The target is a nucleotidyltransferase domain-containing protein from Clostridium chromiireducens.

Target sequence: MKVVQKETELDSNIIEIINKVKGKAQIIFGEKLTDVILFGSYARGDQNSESDLDIMIIVNMDSFDLKKYRDTIVDIEVDISLDYDIVLSIMLQSESEFKKYDKVLPFFISIVNEGISMYG

Starting minibinder sequence: SLEYLKILIKELLKLMMEGFLSPEERKIALKILTELLMNGVISEDDYNIILDIIKNGNPRIRKNMAAIVKILRKAIDKLDEIEEEEEEEEQ

This is the structural model for those sequences.
């Protein structure tokens, strides 16, 4: 994944949203939070007015355990999307599953190739 | 109340973001949408856009979700304006 130096190339509103998501993820997951990754069109720089802002939250949990956080995540998406007039899309991702498939499945390969880590 | 209407707006967006709507969820979404129209919170044009998405479209399609967020953000702005006017009149 690319180093976070690209934060200076993003709109200030986008950076503000990512920081809010990071803050909420840290409260929810604490030490289990391992990464927050911008991906999709905003990471590539080819977004338009209809594009989702795509963020992956990587957590040291099994995918089964992550399912119970779905409602909490949707509430975050709703509130931020309305506050910033943007479609925010958050994907919770198991770290172990990501590492297992990041050289195999096309979607995870695209995250590795195009994603921008905003956590560290 | 104005706060009740803001809650309805958030609940409608939450339904649209959660994915495929069950028949029961579709009924709830349509009821909320109608209540927003009847209270003057959204225009008839905006109502018809969201109605078509609920009945005939897929809210998860990027274009449709962007339209829904834009319409509901306008509704929030309208409620905030009404609330500010009422607070000024009470002072």

All structures and binding effects described here come from computation rather than measurement.

How does p.Ala66Arg, in the binder's fourth helix, affect binding?

Prediction: The edit is predicted to improve binding. Alanine touches only the target's Glu50. Arginine keeps that contact, reaches target Val87, and forms both a salt bridge and a backbone hydrogen bond with target Asp85. A long, positive side chain appears well suited to these acidic loops. This mutant becomes the baseline, the best design so far.

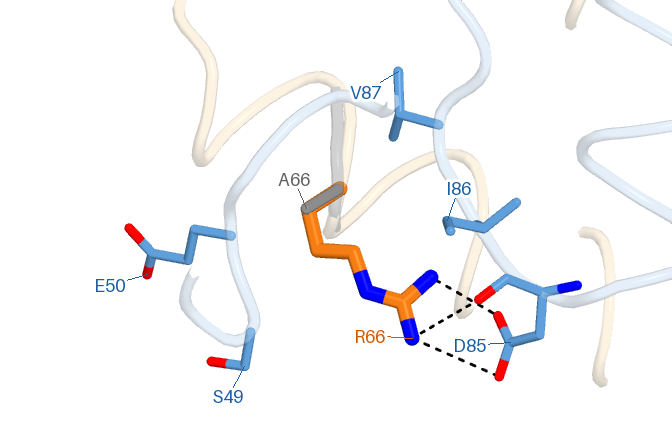
Binder edit p.Ala66Arg near target Glu50, Asp85 and Val87, with the old side chain gray, the new one orange and target residues blue. Dashes in these pictures mark polar contacts in a single prediction; the discussion ignores those that don't recur across predictions.

What happens with p.Glu18Met in the first helix and p.Tyr47Phe in the third?

Prediction: Together they are predicted to improve binding. Glu18 sits near the target's like-charged Asp71, whereas neutral methionine rests against target Val74. Position 47 has no lasting target contact with either side chain. Trading repulsion for hydrophobic packing is the likely explanation, although the edits are not tested separately. Both join the baseline.

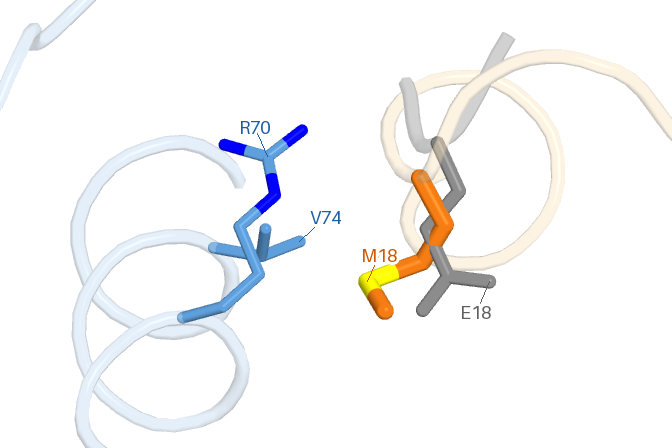
Binder edit p.Glu18Met beside target Arg70 and Val74.

What follows from pairing p.Lys10Asn, in the first helix, with p.Arg66Gln?

Prediction: Binding is predicted to be greatly impaired. Asn10 still touches target Val78 but lacks lysine's salt bridge to Asp79. Gln66 gives up target Asp85 and instead hydrogen-bonds to Asp52 and the Glu50 backbone. Binder Arg62 gains salt bridges to target Asp52 and Asp54, but these apparently cannot offset the losses. The baseline stays.

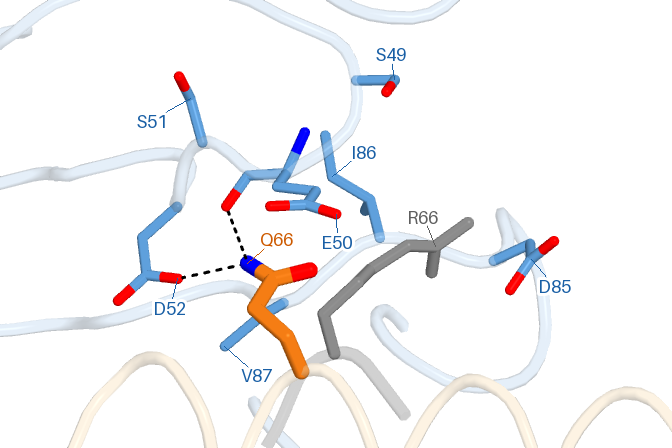
Binder edit p.Arg66Gln among target Glu50, Asp52, Asp85 and Val87.

How does the mutant carrying p.Arg73Leu, in the fourth helix, compare?

Prediction: It is predicted to impair binding. Leucine lies against target Asp85, as arginine does, but its side chain cannot donate a hydrogen bond to the backbone of target Leu82. Binder Ile76 gains contact with that leucine, while binder Val69 loses Asp85. The missing hydrogen bond is a plausible cause, and Arg73 is kept.

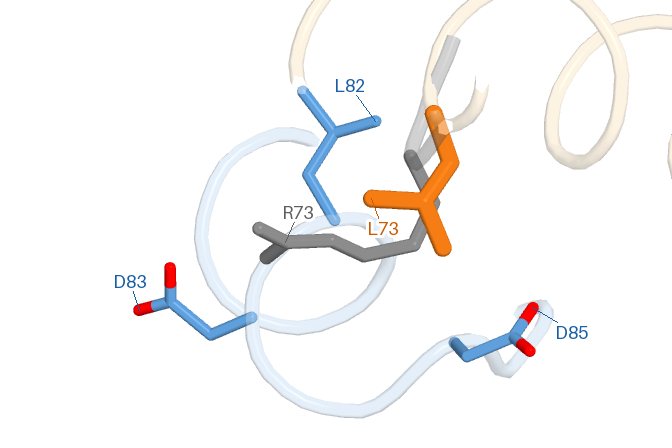
Binder edit p.Arg73Leu beside target Leu82, Asp83 and Asp85.

What do p.Leu13Ile and p.Met17Ile do in the first helix?

Prediction: The pair is predicted to impair binding severely, and the mutant cannot be placed reliably on the target. In the baseline, Leu13 lies against target Val78 and Leu82, and Met17 against Glu77 and Val78. Isoleucine is also hydrophobic, but it branches close to the backbone and may fit this surface poorly. Neither edit is kept.

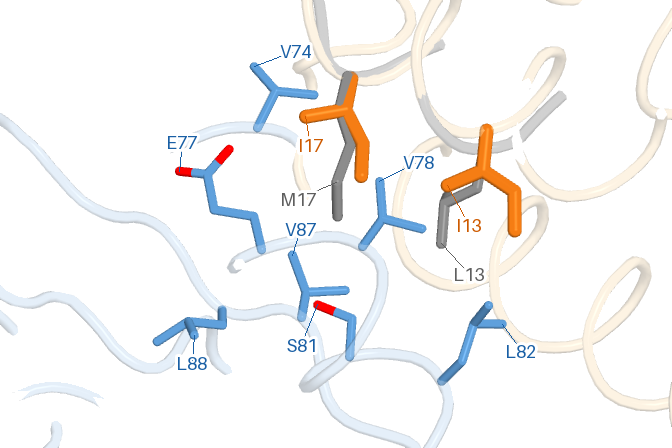
Binder edits p.Leu13Ile and p.Met17Ile near target Glu77, Val78 and Leu82.

What is the effect of p.Leu13Arg with p.Arg62Tyr, in the fourth helix?

Prediction: A large impairment of binding is predicted, with no dependable arrangement of the complex. One edit puts a charge where leucine meets the target's hydrophobic Val78 and Leu82. The other puts an aromatic ring where arginine meets target Glu50. Burying a charge would be costly, but the edits' shares are unknown. The baseline is unchanged.

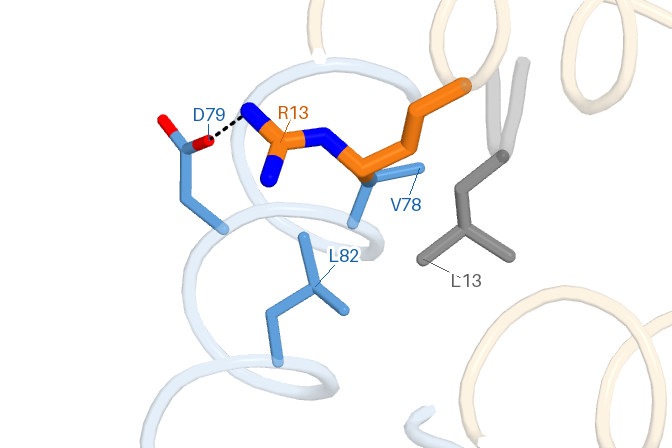
Binder edit p.Leu13Arg near target Val78, Asp79 and Leu82.

How does the binder respond to p.Arg66Asp and p.Arg73Asn?

Prediction: These edits are predicted to impair binding sharply, leaving the binder's position uncertain. Both arginines contact target Asp85 and hydrogen-bond to the target's backbone. Aspartate at 66 would bring negative charge toward target Glu50 and Asp85, and asparagine at 73 may be too short to reach target Leu82. Both arginines stay.

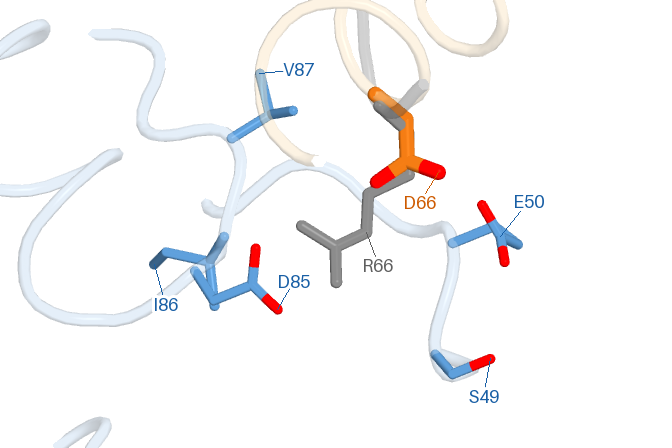
Binder edit p.Arg66Asp near target Glu50, Asp85 and Val87.

What comes of p.Arg62Glu and p.Glu88Gly, both in the fourth helix?

Prediction: The combination is predicted to improve binding. Arg62 touches target Glu50, while Glu62 settles against Ser51 and Asp52 and hydrogen-bonds to the Asp52 backbone. Position 88 makes no sustained target contact before or after. The new fit may help, but Glu62 also lies near the target's like-charged Asp52 and Asp54, so the contacts do not fully explain the gain. Both edits enter the baseline.

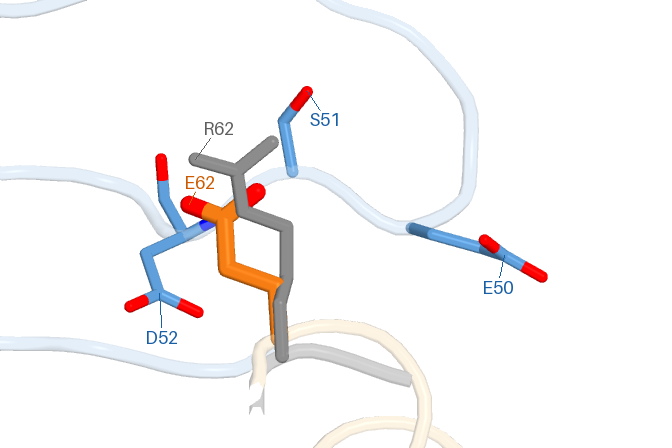
Binder edit p.Arg62Glu beside target Glu50, Ser51 and Asp52.

Where does p.Ile32Leu, in the second helix, together with p.Arg73Lys leave the design?

Prediction: Binding is predicted to stay about the same. Neither side chain at 32 engages the target steadily. Lysine preserves the hydrogen bond to the target's Leu82 backbone and the contact with Asp85, and adds packing against Leu82. Binder Val69 loses Asp85 here too, which suggests that the hydrogen bond is what separates Lys73 from Leu73. The baseline is retained.

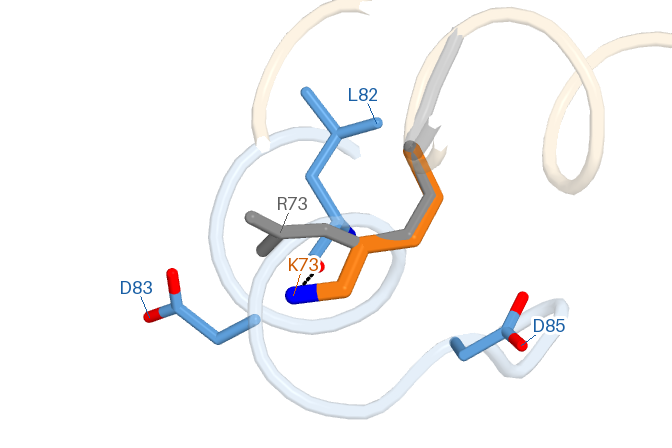
Binder edit p.Arg73Lys beside target Leu82, Asp83 and Asp85.

How do p.Met18Glu and p.Arg66His affect the complex?

Prediction: They are predicted to impair binding greatly. Glu18 gives up target Val74 and brings negative charge back near Asp71. His66 keeps target Glu50 and hydrogen-bonds to the Ser49 backbone, but loses Asp85 and Val87. Binder Lys70 forms its own salt bridge with target Asp85, apparently without making up the difference. Both edits are dropped.

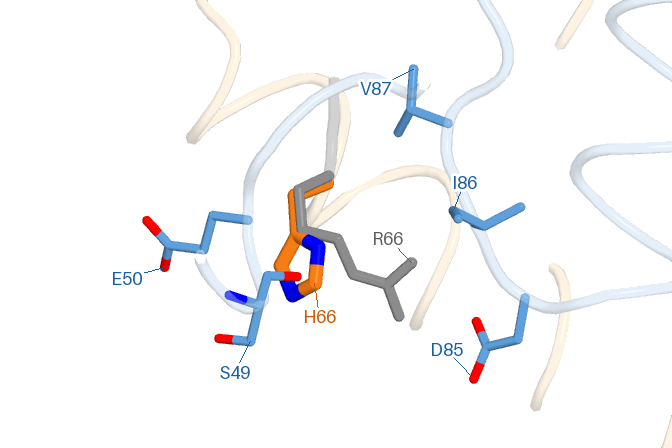
Binder edit p.Arg66His among target Ser49, Glu50, Asp85 and Val87.

What results from p.Arg66Leu combined with p.Arg73Pro?

Prediction: Severely impaired binding is predicted, and no trustworthy binding position emerges. Neither new side chain can reproduce the arginines' polar bonds to target Asp85 and the Leu82 backbone. Proline may also distort the binder's fourth helix, since it lacks the backbone amide hydrogen that helices use. The baseline stands.

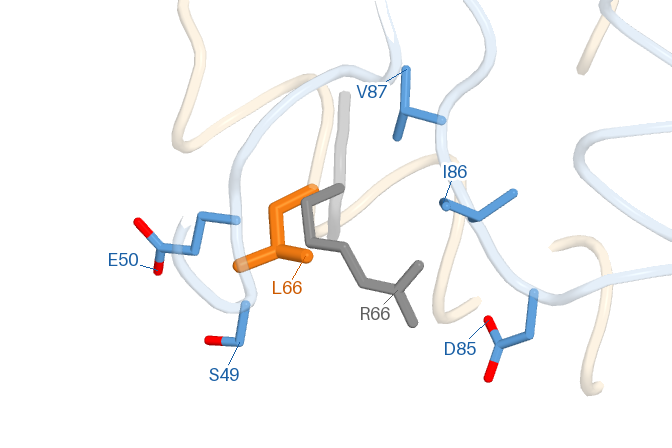
Binder edit p.Arg66Leu, with the mutant laid onto the earlier design's pose, near target Glu50, Asp85 and Val87.

What does p.Lys14Asp, in the first helix, do on its own?

Prediction: This edit is predicted to impair binding strongly. Both side chains touch target Val74, but lysine forms a salt bridge with target Asp75, whereas aspartate faces it with the same charge. Binder Met18 also loses its contact with Val74. Turning attraction into repulsion probably accounts for much of the loss, and Lys14 remains.

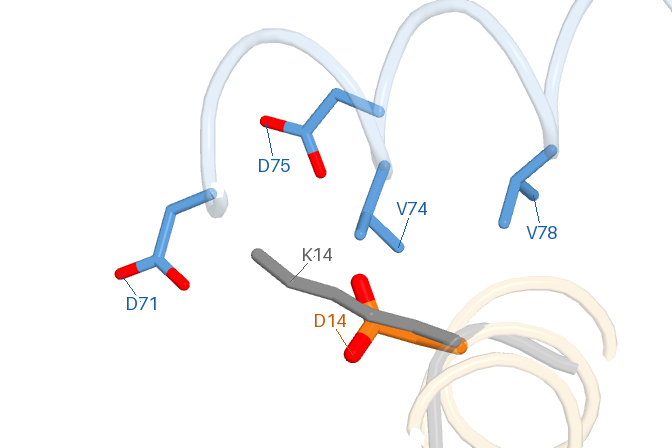
Binder edit p.Lys14Asp beside target Asp71, Val74, Asp75 and Val78.

How does a mutant with p.Glu62Arg and p.Arg66Ala fare?

Prediction: Restoring these starting residues is predicted to impair binding. Arg62 touches target Glu50 and Ser51 but lacks the hydrogen bond to the Asp52 backbone, and Ala66 retains only Glu50. New bonds from binder Lys70 to target Asp85, and from the binder's Met17 backbone to target Arg70, do not appear to compensate. The baseline holds.

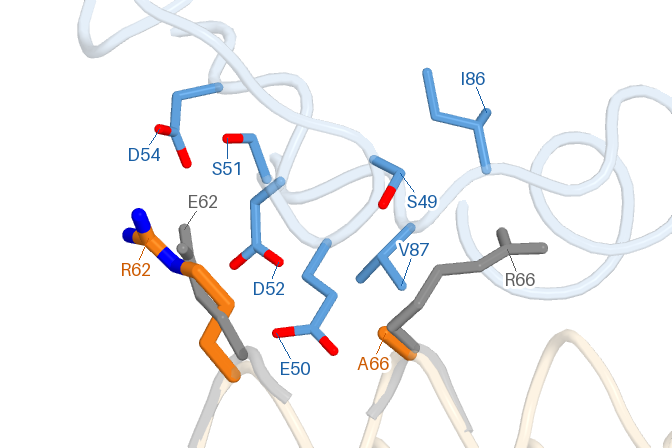
Binder edits p.Glu62Arg and p.Arg66Ala near target Glu50, Ser51, Asp52 and Val87.

What is the effect of p.Arg66Ala alone?

Prediction: Here too, impaired binding is predicted. Alanine still touches target Glu50, but the contact with Val87 and all interactions with Asp85 disappear. This isolates the contribution of Arg66, which is kept. Because this edit is harmful by itself, the preceding mutant says little about position 62.

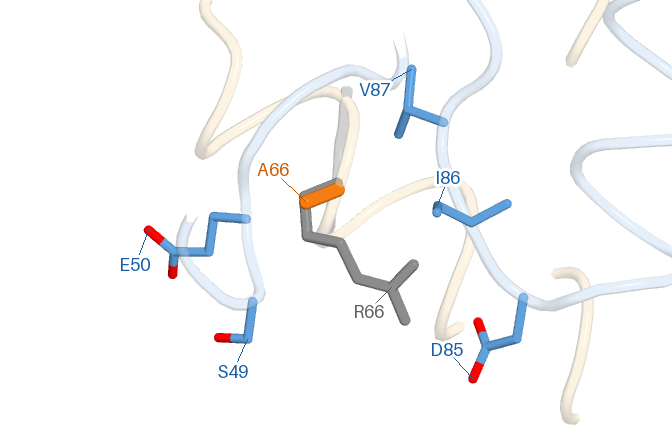
Binder edit p.Arg66Ala near target Glu50, Asp85 and Val87.

What happens when p.Leu13Val accompanies p.Met65Leu, in the fourth helix?

Prediction: Binding is predicted to be heavily impaired. Val13 still meets target Val78 and Leu82, Leu65 still meets target Val87, and binder Arg66 even gains a hydrogen bond to the target's Ser49 backbone. The contacts therefore do not explain the loss, though shorter side chains might pack less snugly. Neither edit is carried forward.

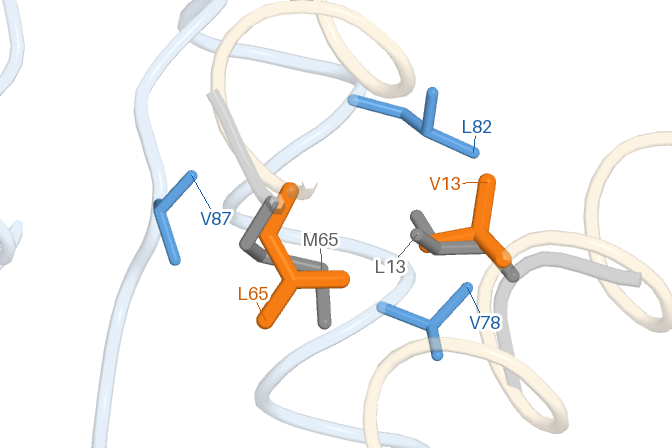
Binder edits p.Leu13Val and p.Met65Leu near target Val78, Leu82 and Val87.

How do p.Lys14Met and p.Glu62Gln compare with the baseline?

Prediction: The two are predicted to impair binding by a wide margin. Met14 keeps the contact with target Val74 but cannot form the salt bridge to Asp75. Gln62 moves to target Glu50, abandoning Ser51 and Asp52, including the backbone hydrogen bond. Either loss could matter, and the baseline keeps both charged residues.

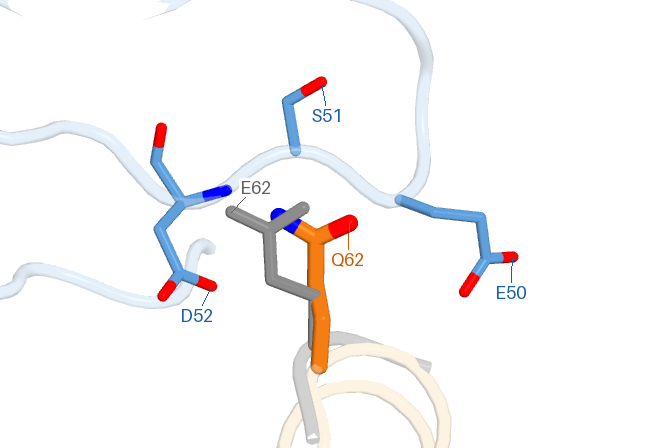
Binder edit p.Glu62Gln beside target Glu50, Ser51 and Asp52.

What do p.Lys10Met and p.Met18Tyr do together?

Prediction: They are predicted to impair binding. Met10 touches target Val78 but forfeits the salt bridge to Asp79. Tyr18 keeps target Val74, adds packing and a backbone hydrogen bond with Arg70, and hydrogen-bonds to Asp71. The lost salt bridge may outweigh these additions, although tyrosine's own effect is not isolated. Neither edit is adopted.

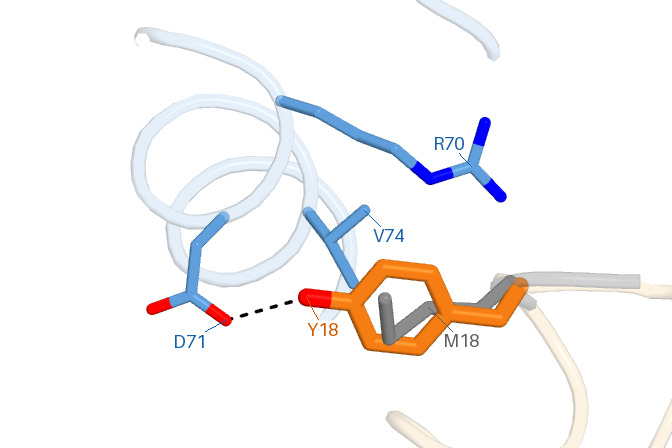
Binder edit p.Met18Tyr beside target Arg70, Asp71 and Val74.

The best design overall carries p.Glu18Met, p.Tyr47Phe, p.Arg62Glu, p.Ala66Arg and p.Glu88Gly. It is predicted to bind far better than the starting design, and its interface is modelled with confidence.

Final sequence: SLEYLKILIKELLKLMMMGFLSPEERKIALKILTELLMNGVISEDDFNIILDIIKNGNPRIEKNMRAIVKILRKAIDKLDEIEEEEEGEEQ

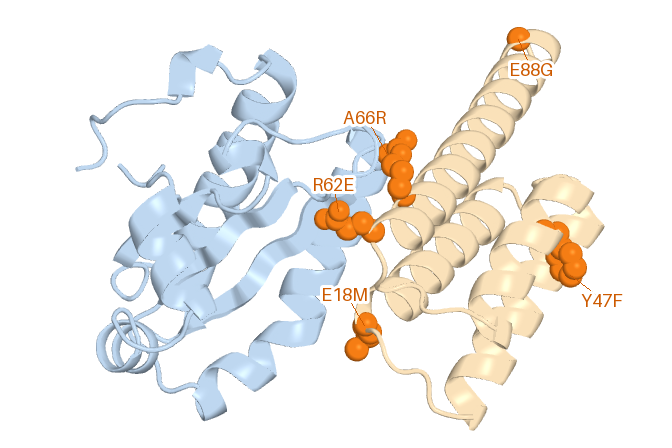
The whole final complex, with the target pale blue, the binder pale orange and side chains that differ from the start as orange spheres.

On the binder's first helix, the predictions favor hydrophobic side chains beside positive ones. Leu13, Met17 and Met18 cover the target's Val74, Val78 and Leu82, while Lys10 and Lys14 pair with target Asp79 and Asp75. On the fourth helix, they favor Arg66 reaching target Asp85, and arginine or lysine at 73 donating a hydrogen bond to the target's Leu82 backbone. Binder Met65 and Val69 supply packing against target Val87. Glu62 fits the target's Ser51 and Asp52 loop despite its charge, though its benefit is seen only alongside Gly88.

The predictions argue against aspartate at binder position 14, alanine at 66 and leucine at 73, each unfavorable alone. Paired edits also caution against glutamate at 18, other replacements for Arg66, removing the charge at 10 or 14, and reshaping the hydrophobic residues at 13, 17 and 65, even conservatively.